Target, a winged helix-turn-helix domain-containing protein from the TACK group: MPRRKTESEKRAERQMTLMQRANLVCDTVRKYGRIRIEKLARVTGLSPYQIVVAWRAVEDDIQDIGFTEDGWFFVLSKYRKQAMEEAEKAEKLKEVEE

Starting nanobody, numbered sequentially rather than by an antibody scheme: QVQLVESGGGLVQAGGSLRLSCAASGITIFIYDMAWYRQDPGKQRALVARINVEGSTDYDDSVKGRFTISRDNAKNTVHLQMNSLKPEDTAVYYCNAWSLISKKDYWGQGTQVTVSS

Structure prediction before any mutation:
Amino acid sequence: MPRRKTESEKRAERQMTLMQRANLVCDTVRKYGRIRIEKLARVTGLSPYQIVVAWRAVEDDIQDIGFTEDGWFFVLSKYRKQAMEEAEKAEKLKEVEE
Amino acid sequence: QVQLVESGGGLVQAGGSLRLSCAASGITIFIYDMAWYRQDPGKQRALVARINVEGSTDYDDSVKGRFTISRDNAKNTVHLQMNSLKPEDTAVYYCNAWSLISKKDYWGQGTQVTVSS
């Protein structure tokens, strides 16, 4: 039988999972450029609550992603070019280090 | 433009049933906690029932077992099934949408429910 988790371990798992979900949400939005929240839920496997809570946890720190009340997440146009340049730079650094 | 439009209110005898509907536009209810509130003359709106984005429900004690809130995300609608109605259920009922993301409330115009003896 699996070991019963303590309250401290349960708390730590929730914190890690929340930030992992937030990263997944943001990475997925950046991959698609814009995405319906219903599709975001399908492709990530996250529930609507999990998406909303994860987004709330990071929204003040995330500058390149917007949300509309009718259900769109999207990369803000003023940061879209910067995001593409950063992805290209990261790809070049990965090639050098390999 | 966000709109919540209630329907299904009316006059019904005590012991009867009504089904209220709330049609939303300008938002996707998929990410909203939805609720029904009631308002009596001269009072603030009071929570009757709510249903969160995952389908969990909460009810005022006075309506437990008689009222059922439900959501249909595909049709962008919320319903309140009102059974075993009592005269004290007489009020204007409002649909409410609350975004966990924007922390904004949206309200419908209300629908009158009148329960006669």
């Amino acid at each position: 039988m699996p070991r019963r988790k303590t309250e401290s371990e349960k708390r730590a798992e929730r914190q890690m999972t929340l930030m992992q979900r937030a990263n997944l949400v943001c990475d997925t939005v950046r991959k698609y450029g814009r995405i319906r929240i219903e599709k975001l839920a399908r492709v990530t496997g996250l529930s609507p609550y999990q998406i909303v809570v994860a987004w709330r946890a990071v929204e003040d720190d995330i500058q390149d992603i917007g949300f509309t009340e009718d259900g769109w997440f999207f990369v803000l146009s003023k940061y879209r070019k910067q995001a593409m340049e950063e992805a290209e730079k990261a790809e070049k650094l990965k090639e050098v280090e390999e | 433009q966000v709109q919540l439009v209630e329907s299904g209110g009316g006059l019904v005898q005590a012991g009867g049933s009504l089904r209220l509907s709330c049609a939303a536009s300008g938002i996707t209810i998929f990410i909203y906690d939805m609720a029904w509130y009631r308002q009596d003359p001269g009072k603030q709106r009071a929570l009757v029932a709510r249903i969160n984005v995952e389908g969990s429900t909460d009810y005022d004690d006075s309506v437990k077992g008689r009222f059922t809130i439900s959501r249909d995300n595909a049709k962008n609608t919320v319903h309140l099934q009102m059974n075993s109605l009592k005269p004290e259920d007489t009020a204007v009922y409002y649909c409410n949408a609350w975004s966990l993301i924007s922390k904004k409330d949206y309200w419908g115009q209300g629908t009158q429910v009148t329960v006669s003896s």

The site spanned helical, strand and loop residues of the target. In the starting model, the binder's CDR1 lay across target I37, E38, A41, P48, V52, F67, E69 and D70. CDR2 met S47 and Y49, while CDR3 reached Y49, V52, W55, F67 and E69. All structures and outcomes described here were computed, not measured.

## Round 1

G26P/I27L/S102G was predicted to bind more weakly than the baseline, the best design so far and at this point the starting nanobody. In CDR1, G26 had grazed target E69 and D70, and I27 had rested on E69. In CDR3, S102 had hydrogen-bonded to E69, which a glycine side chain cannot do. The variant could not be placed reliably, and no single change could be blamed.

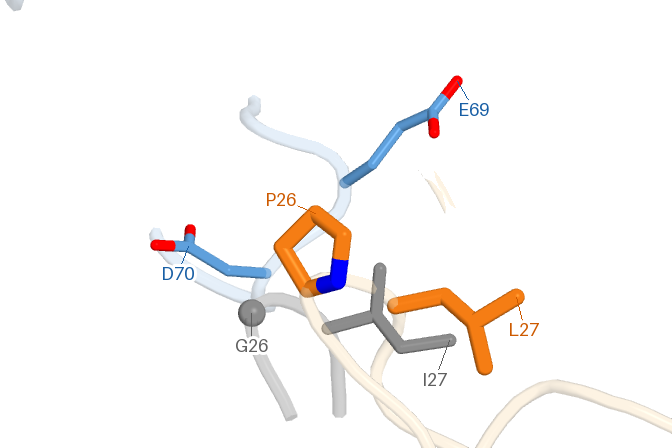
Binder changes I27L and G26P near target E69 and D70, with old side chains in gray, new ones in orange and target residues in blue. These views use one predicted model apiece and draw its polar contacts as dashes; the text goes by what most predictions agree on, which may be fewer bonds.

## Round 2

The modelled interaction of the I27K variant lost strength against the baseline. Lysine might seem a natural partner for target E69, against which I27 had packed, but no dependable binding geometry emerged. Opposite charge alone was evidently not enough here.

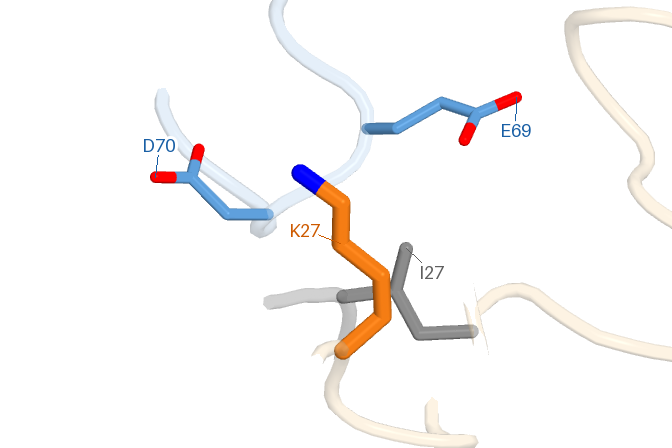
Binder change I27K with target E69 and D70.

## Round 3

I27A/Y32A/L100I was expected to bind the target more tightly than the baseline. In CDR1, A27 only brushed target E69 and D70, and A32 made no lasting contact, giving up the tyrosine's packing and hydrogen bond with E69. In CDR3, I100 retained the leucine's hydrophobic contacts with target Y49 and V52. The contacts did not explain the gain. All three changes were carried forward.

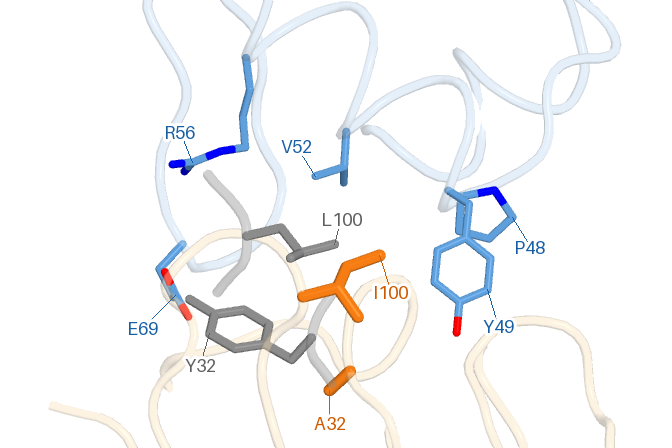
Binder changes L100I and Y32A with target P48, Y49, V52, R56 and E69.

## Round 4

With A32Y, the predicted affinity fell. Although A32 had no stable contact to lose, restoring the tyrosine left the binder's placement uncertain. This reversal isolated one change from round 3 and showed that alanine was preferred in this background, perhaps because the large ring constrained the neighboring loops.

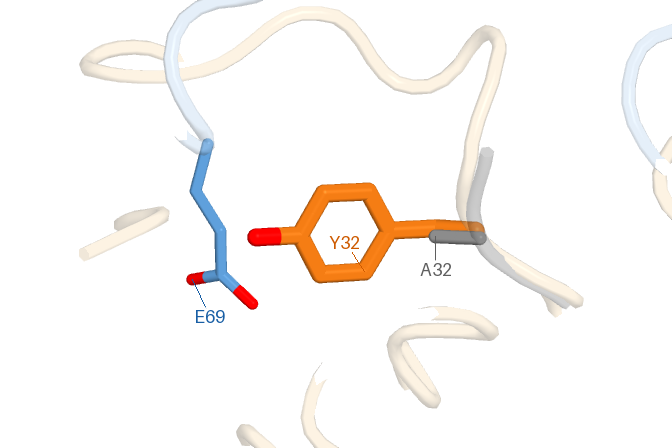
Binder change A32Y with target E69.

## Round 5

G26S/F30I/D33Y gave far weaker predicted binding than the baseline. Of these CDR1 residues, F30 had the broadest footprint, covering target I37, E38, A41 and P48. G26 had only skimmed E69 and D70, and D33 had skimmed Y49. Losing the aromatic ring was a plausible cost, but no trustworthy complex was obtained and the three effects could not be separated.

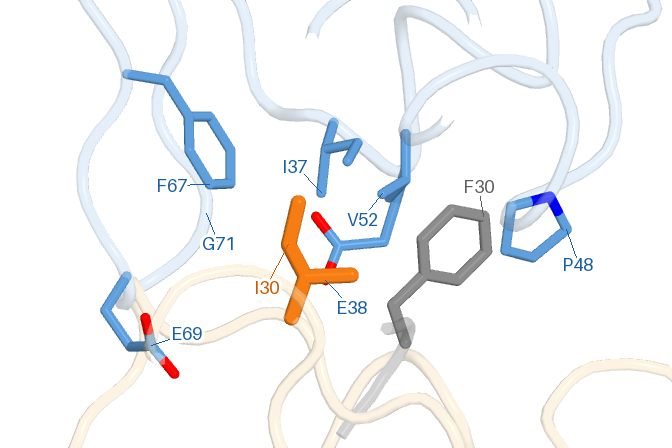
Binder change F30I, overlaid on the earlier design's pose, with target I37, E38, P48, V52, F67, E69 and G71.

## Round 6

The computed interaction of the S102D variant lost much of the baseline's strength. The hydroxyl of S102 had hydrogen-bonded to target E69. Aspartate would put a second negative charge beside that carboxylate, so repulsion was a likely cause, though the model was too uncertain to confirm it.

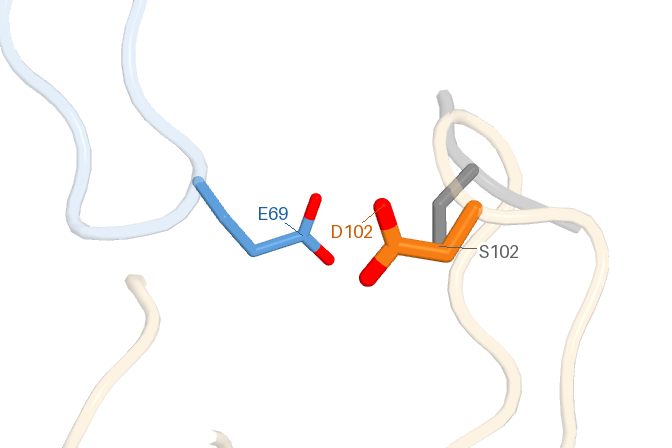
Binder change S102D, overlaid on the earlier design's pose, with target E69.

## Round 7

Taken alone, G26D was expected to bind far less tightly than the baseline. G26 had sat at the fringe of target E69 and D70, and the variant found no well-defined position. An added acid may have been repelled by this acidic loop. Alternatively, CDR1 may have needed glycine's backbone freedom, which would also fit the proline and serine variants.

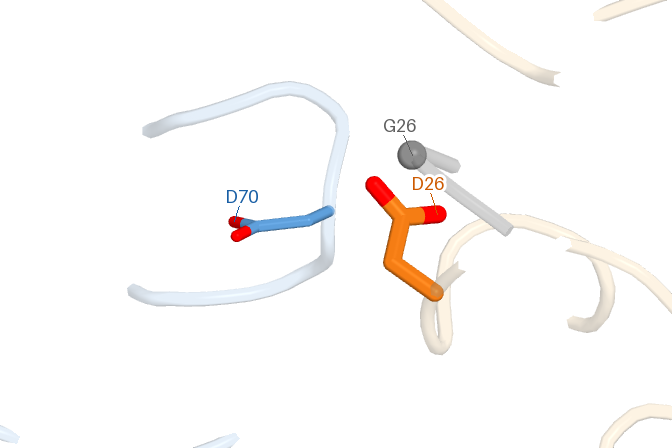
Binder change G26D, overlaid on the earlier design's pose, with target D70.

## Round 8

With F30I, the modelled affinity dropped. Isoleucine still packed against target I37, E38 and P48 but no longer reached A41, and binder T28 lost its contact with target G71. The smaller, branched side chain apparently filled this patch less well than a flat ring. The loss was milder than in round 5, suggesting that G26S, D33Y or both had added to that one.

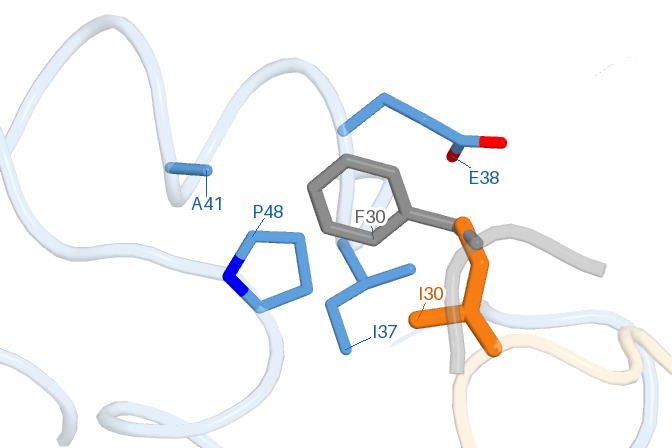
Binder change F30I with target I37, E38, A41 and P48.

## Round 9

Against the baseline, A27N/T28N/I100L was predicted to be far weaker. Binder T28 had hydrogen-bonded to target E38, formed a backbone-to-backbone hydrogen bond with E69, and packed against D70 and G71. A27 had only edged the acidic loop, while I100 had lain on Y49 and V52. Disturbing the closely fitted threonine was one possible cause, but the new contacts could not be resolved.

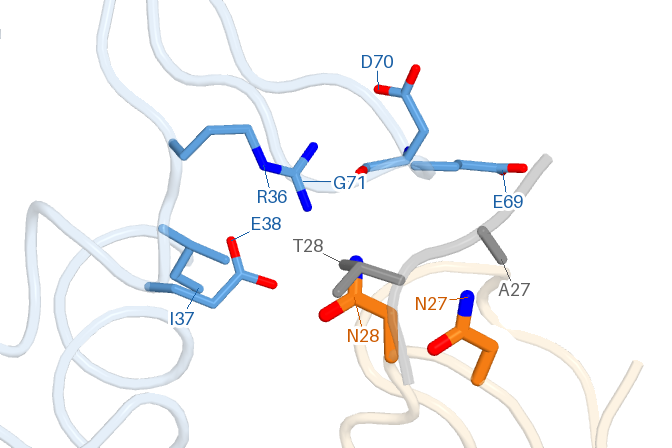
Binder changes T28N and A27N with target R36, I37, E38, E69, D70 and G71.

## Round 10

The T28K/N52G/V53I variant lost a great deal of predicted strength against the baseline. In CDR2, N52 had lightly touched target Y49, and V53 had packed against P48 and Y49. Lysine could in principle pair with target E38, but is much longer than the threonine it replaced. No convincing arrangement was found, and the loss could not be assigned to one change.

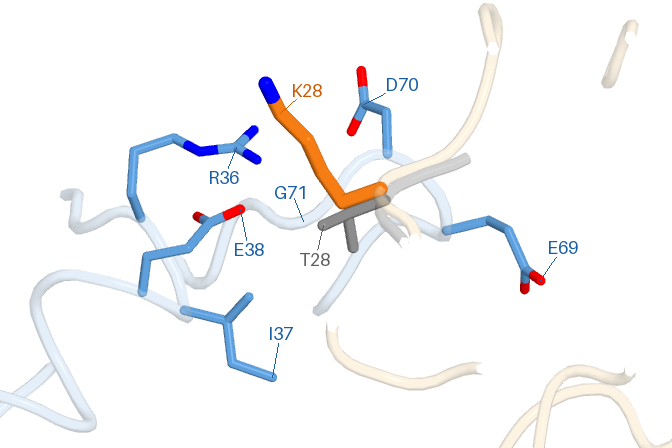
Binder change T28K, overlaid on the earlier design's pose, with target R36, I37, E38, E69, D70 and G71.

## Round 11

On its own, Y106P was expected to bind much less tightly than the baseline. Y106, at the end of CDR3, had made only marginal contact with target E69, too little to explain the result. Proline restricts the backbone and lacks an amide hydrogen, so it may have distorted the base of the loop. The variant's position remained unresolved.

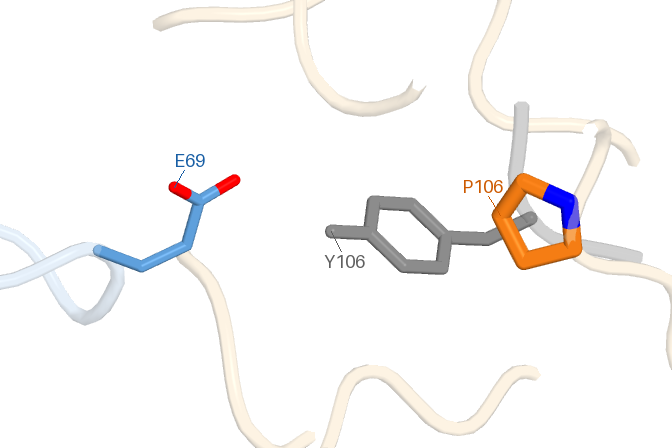
Binder change Y106P, overlaid on the earlier design's pose, with target E69.

## Round 12

With A27H, the predicted affinity rose sharply. Histidine packed against target E69, where alanine had merely brushed the loop. Its compact, polar ring may suit this acidic surface better than aliphatic side chains or a flexible lysine. Binder S102 lost its hydrogen bond to E69, so that bond was dispensable here, and the contacts alone did not account for so large a gain. A27H entered the baseline.

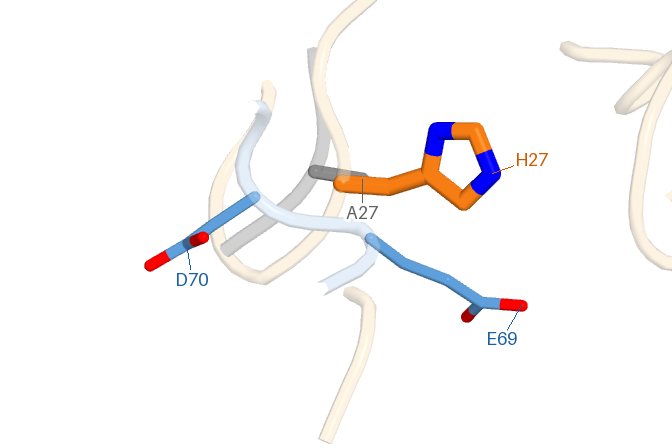
Binder change A27H with target E69 and D70.

## Round 13

T28V/D33N/Y106F was computed to be far weaker than the baseline. Valine kept the shape of T28 but lacked the hydroxyl for bonding to target E38. Phenylalanine likewise removed the hydroxyl of Y106, which lay at the margin of E69, while D33 had made no persistent contact. Either missing hydroxyl could have mattered, but the complex was poorly defined and neither was tested alone.

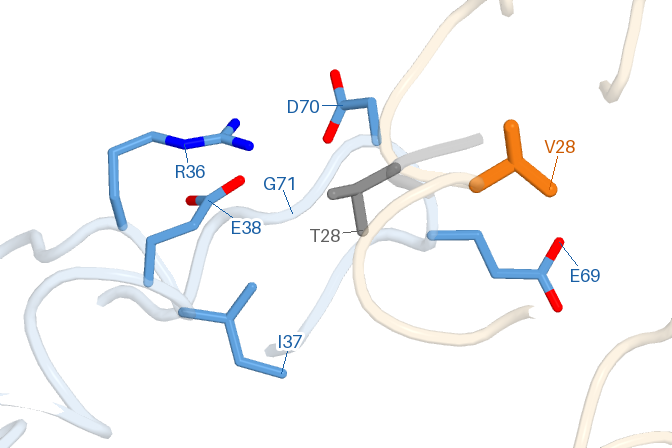
Binder change T28V, overlaid on the earlier design's pose, with target R36, I37, E38, E69, D70 and G71.

## Round 14

The modelled interaction of the I101Y variant gained strength over the baseline. In CDR3, I101 had packed against target V52, R56 and F67, with a backbone hydrogen bond to R56. Tyrosine kept all of these and added packing and a hydrogen bond with E59. Its ring probably preserved the hydrophobic fit while carrying a hydroxyl out to the acid. I101Y was retained.

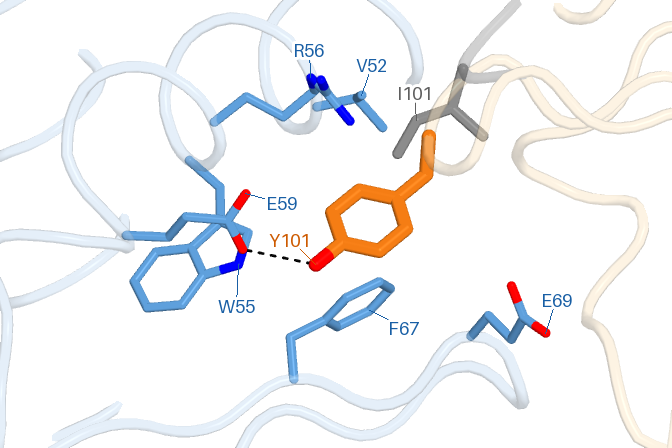
Binder change I101Y with target V52, W55, R56, E59, F67 and E69.

## Round 15

V53I/I100P/Y101F was expected to bind far less tightly than the baseline. V53 had rested on target P48, and I100 on Y49 and V52. Phenylalanine could not offer the hydroxyl of Y101 to target E59, and proline may have reshaped CDR3 beside the backbone bond to R56. Without a reliable model, these explanations remained tentative.

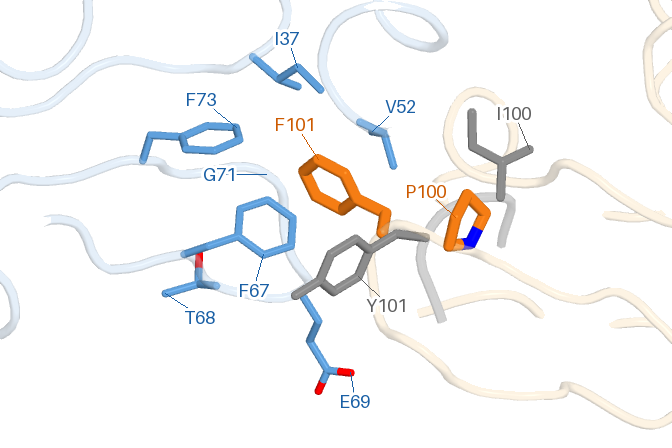
Binder changes Y101F and I100P with target I37, V52, F67, T68, E69, G71 and F73.

## Round 16

With F30M, the computed affinity fell steeply. Methionine kept contact with target E38 and P48 but lost I37 and A41. Binder T28 also lost its hydrogen bond to E38, and binder V53 its packing on P48. As with isoleucine, hydrophobicity alone did not suffice, suggesting that the rigid ring both filled the patch and helped seat other binder residues.

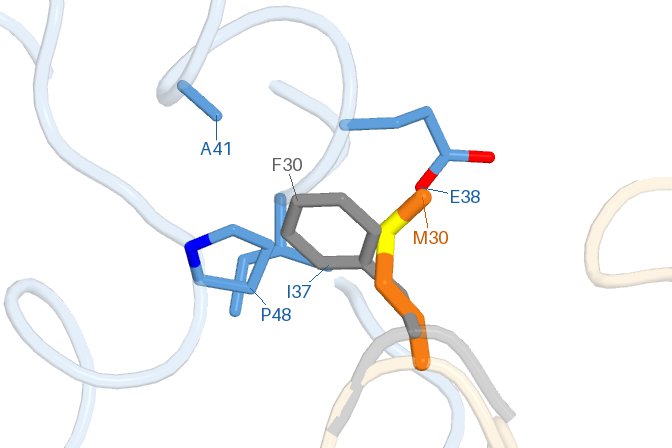
Binder change F30M with target I37, E38, A41 and P48.

## Round 17

T28R/I100F/Y106W gave far weaker predicted binding than the baseline. All three side chains grew: at the T28 contact with target E38 and the acidic loop, at the I100 contact with Y49 and V52, and at Y106, which by now hydrogen-bonded to E69. Crowding or lost hydrogen bonds were plausible causes, but the variant had no credible placement from which to judge.

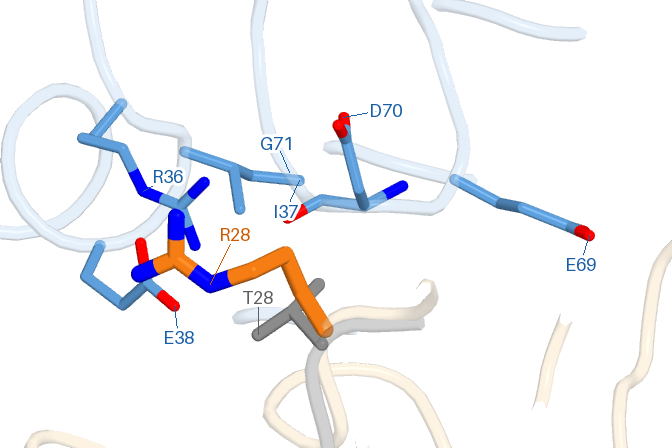
Binder change T28R, overlaid on the earlier design's pose, with target R36, I37, E38, E69, D70 and G71.

## Final design

The best design, from round 14, carried I27H/Y32A/L100I/I101Y. It had a confidently modelled interface and was predicted to bind far more strongly than the starting nanobody.

Final sequence: QVQLVESGGGLVQAGGSLRLSCAASGHTIFIADMAWYRQDPGKQRALVARINVEGSTDYDDSVKGRFTISRDNAKNTVHLQMNSLKPEDTAVYYCNAWSIYSKKDYWGQGTQVTVSS

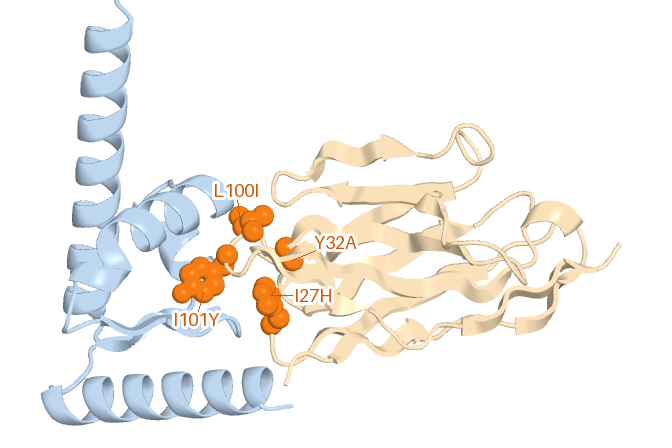
The final complex, with the target in pale blue, the binder in pale orange and side chains that differ from the start as orange spheres.

In CDR1, the predictions favored histidine at 27 against target E69, phenylalanine at 30 across I37, E38, A41 and P48, and alanine over tyrosine at 32. T28 bridged target E38 and the E69–G71 loop. Every variant replacing it fared far worse, although each carried other changes.

Binder I31, V53 and I100 supplied hydrophobic packing on target P48, Y49, V52 and F67, though the last two positions were never changed alone and I31 not at all. In CDR3, the predictions favored tyrosine at 101, spanning target V52, R56, F67 and E59, and retained Y106 as a hydrogen-bond partner for E69.

They disfavored acidic residues at binder positions 26 and 102 beside the target's acidic loop, lysine at 27, proline at 106, and isoleucine or methionine at 30. Overall, they favored rings and hydroxyl groups that fitted against the target's acids, around well-packed hydrophobic contacts.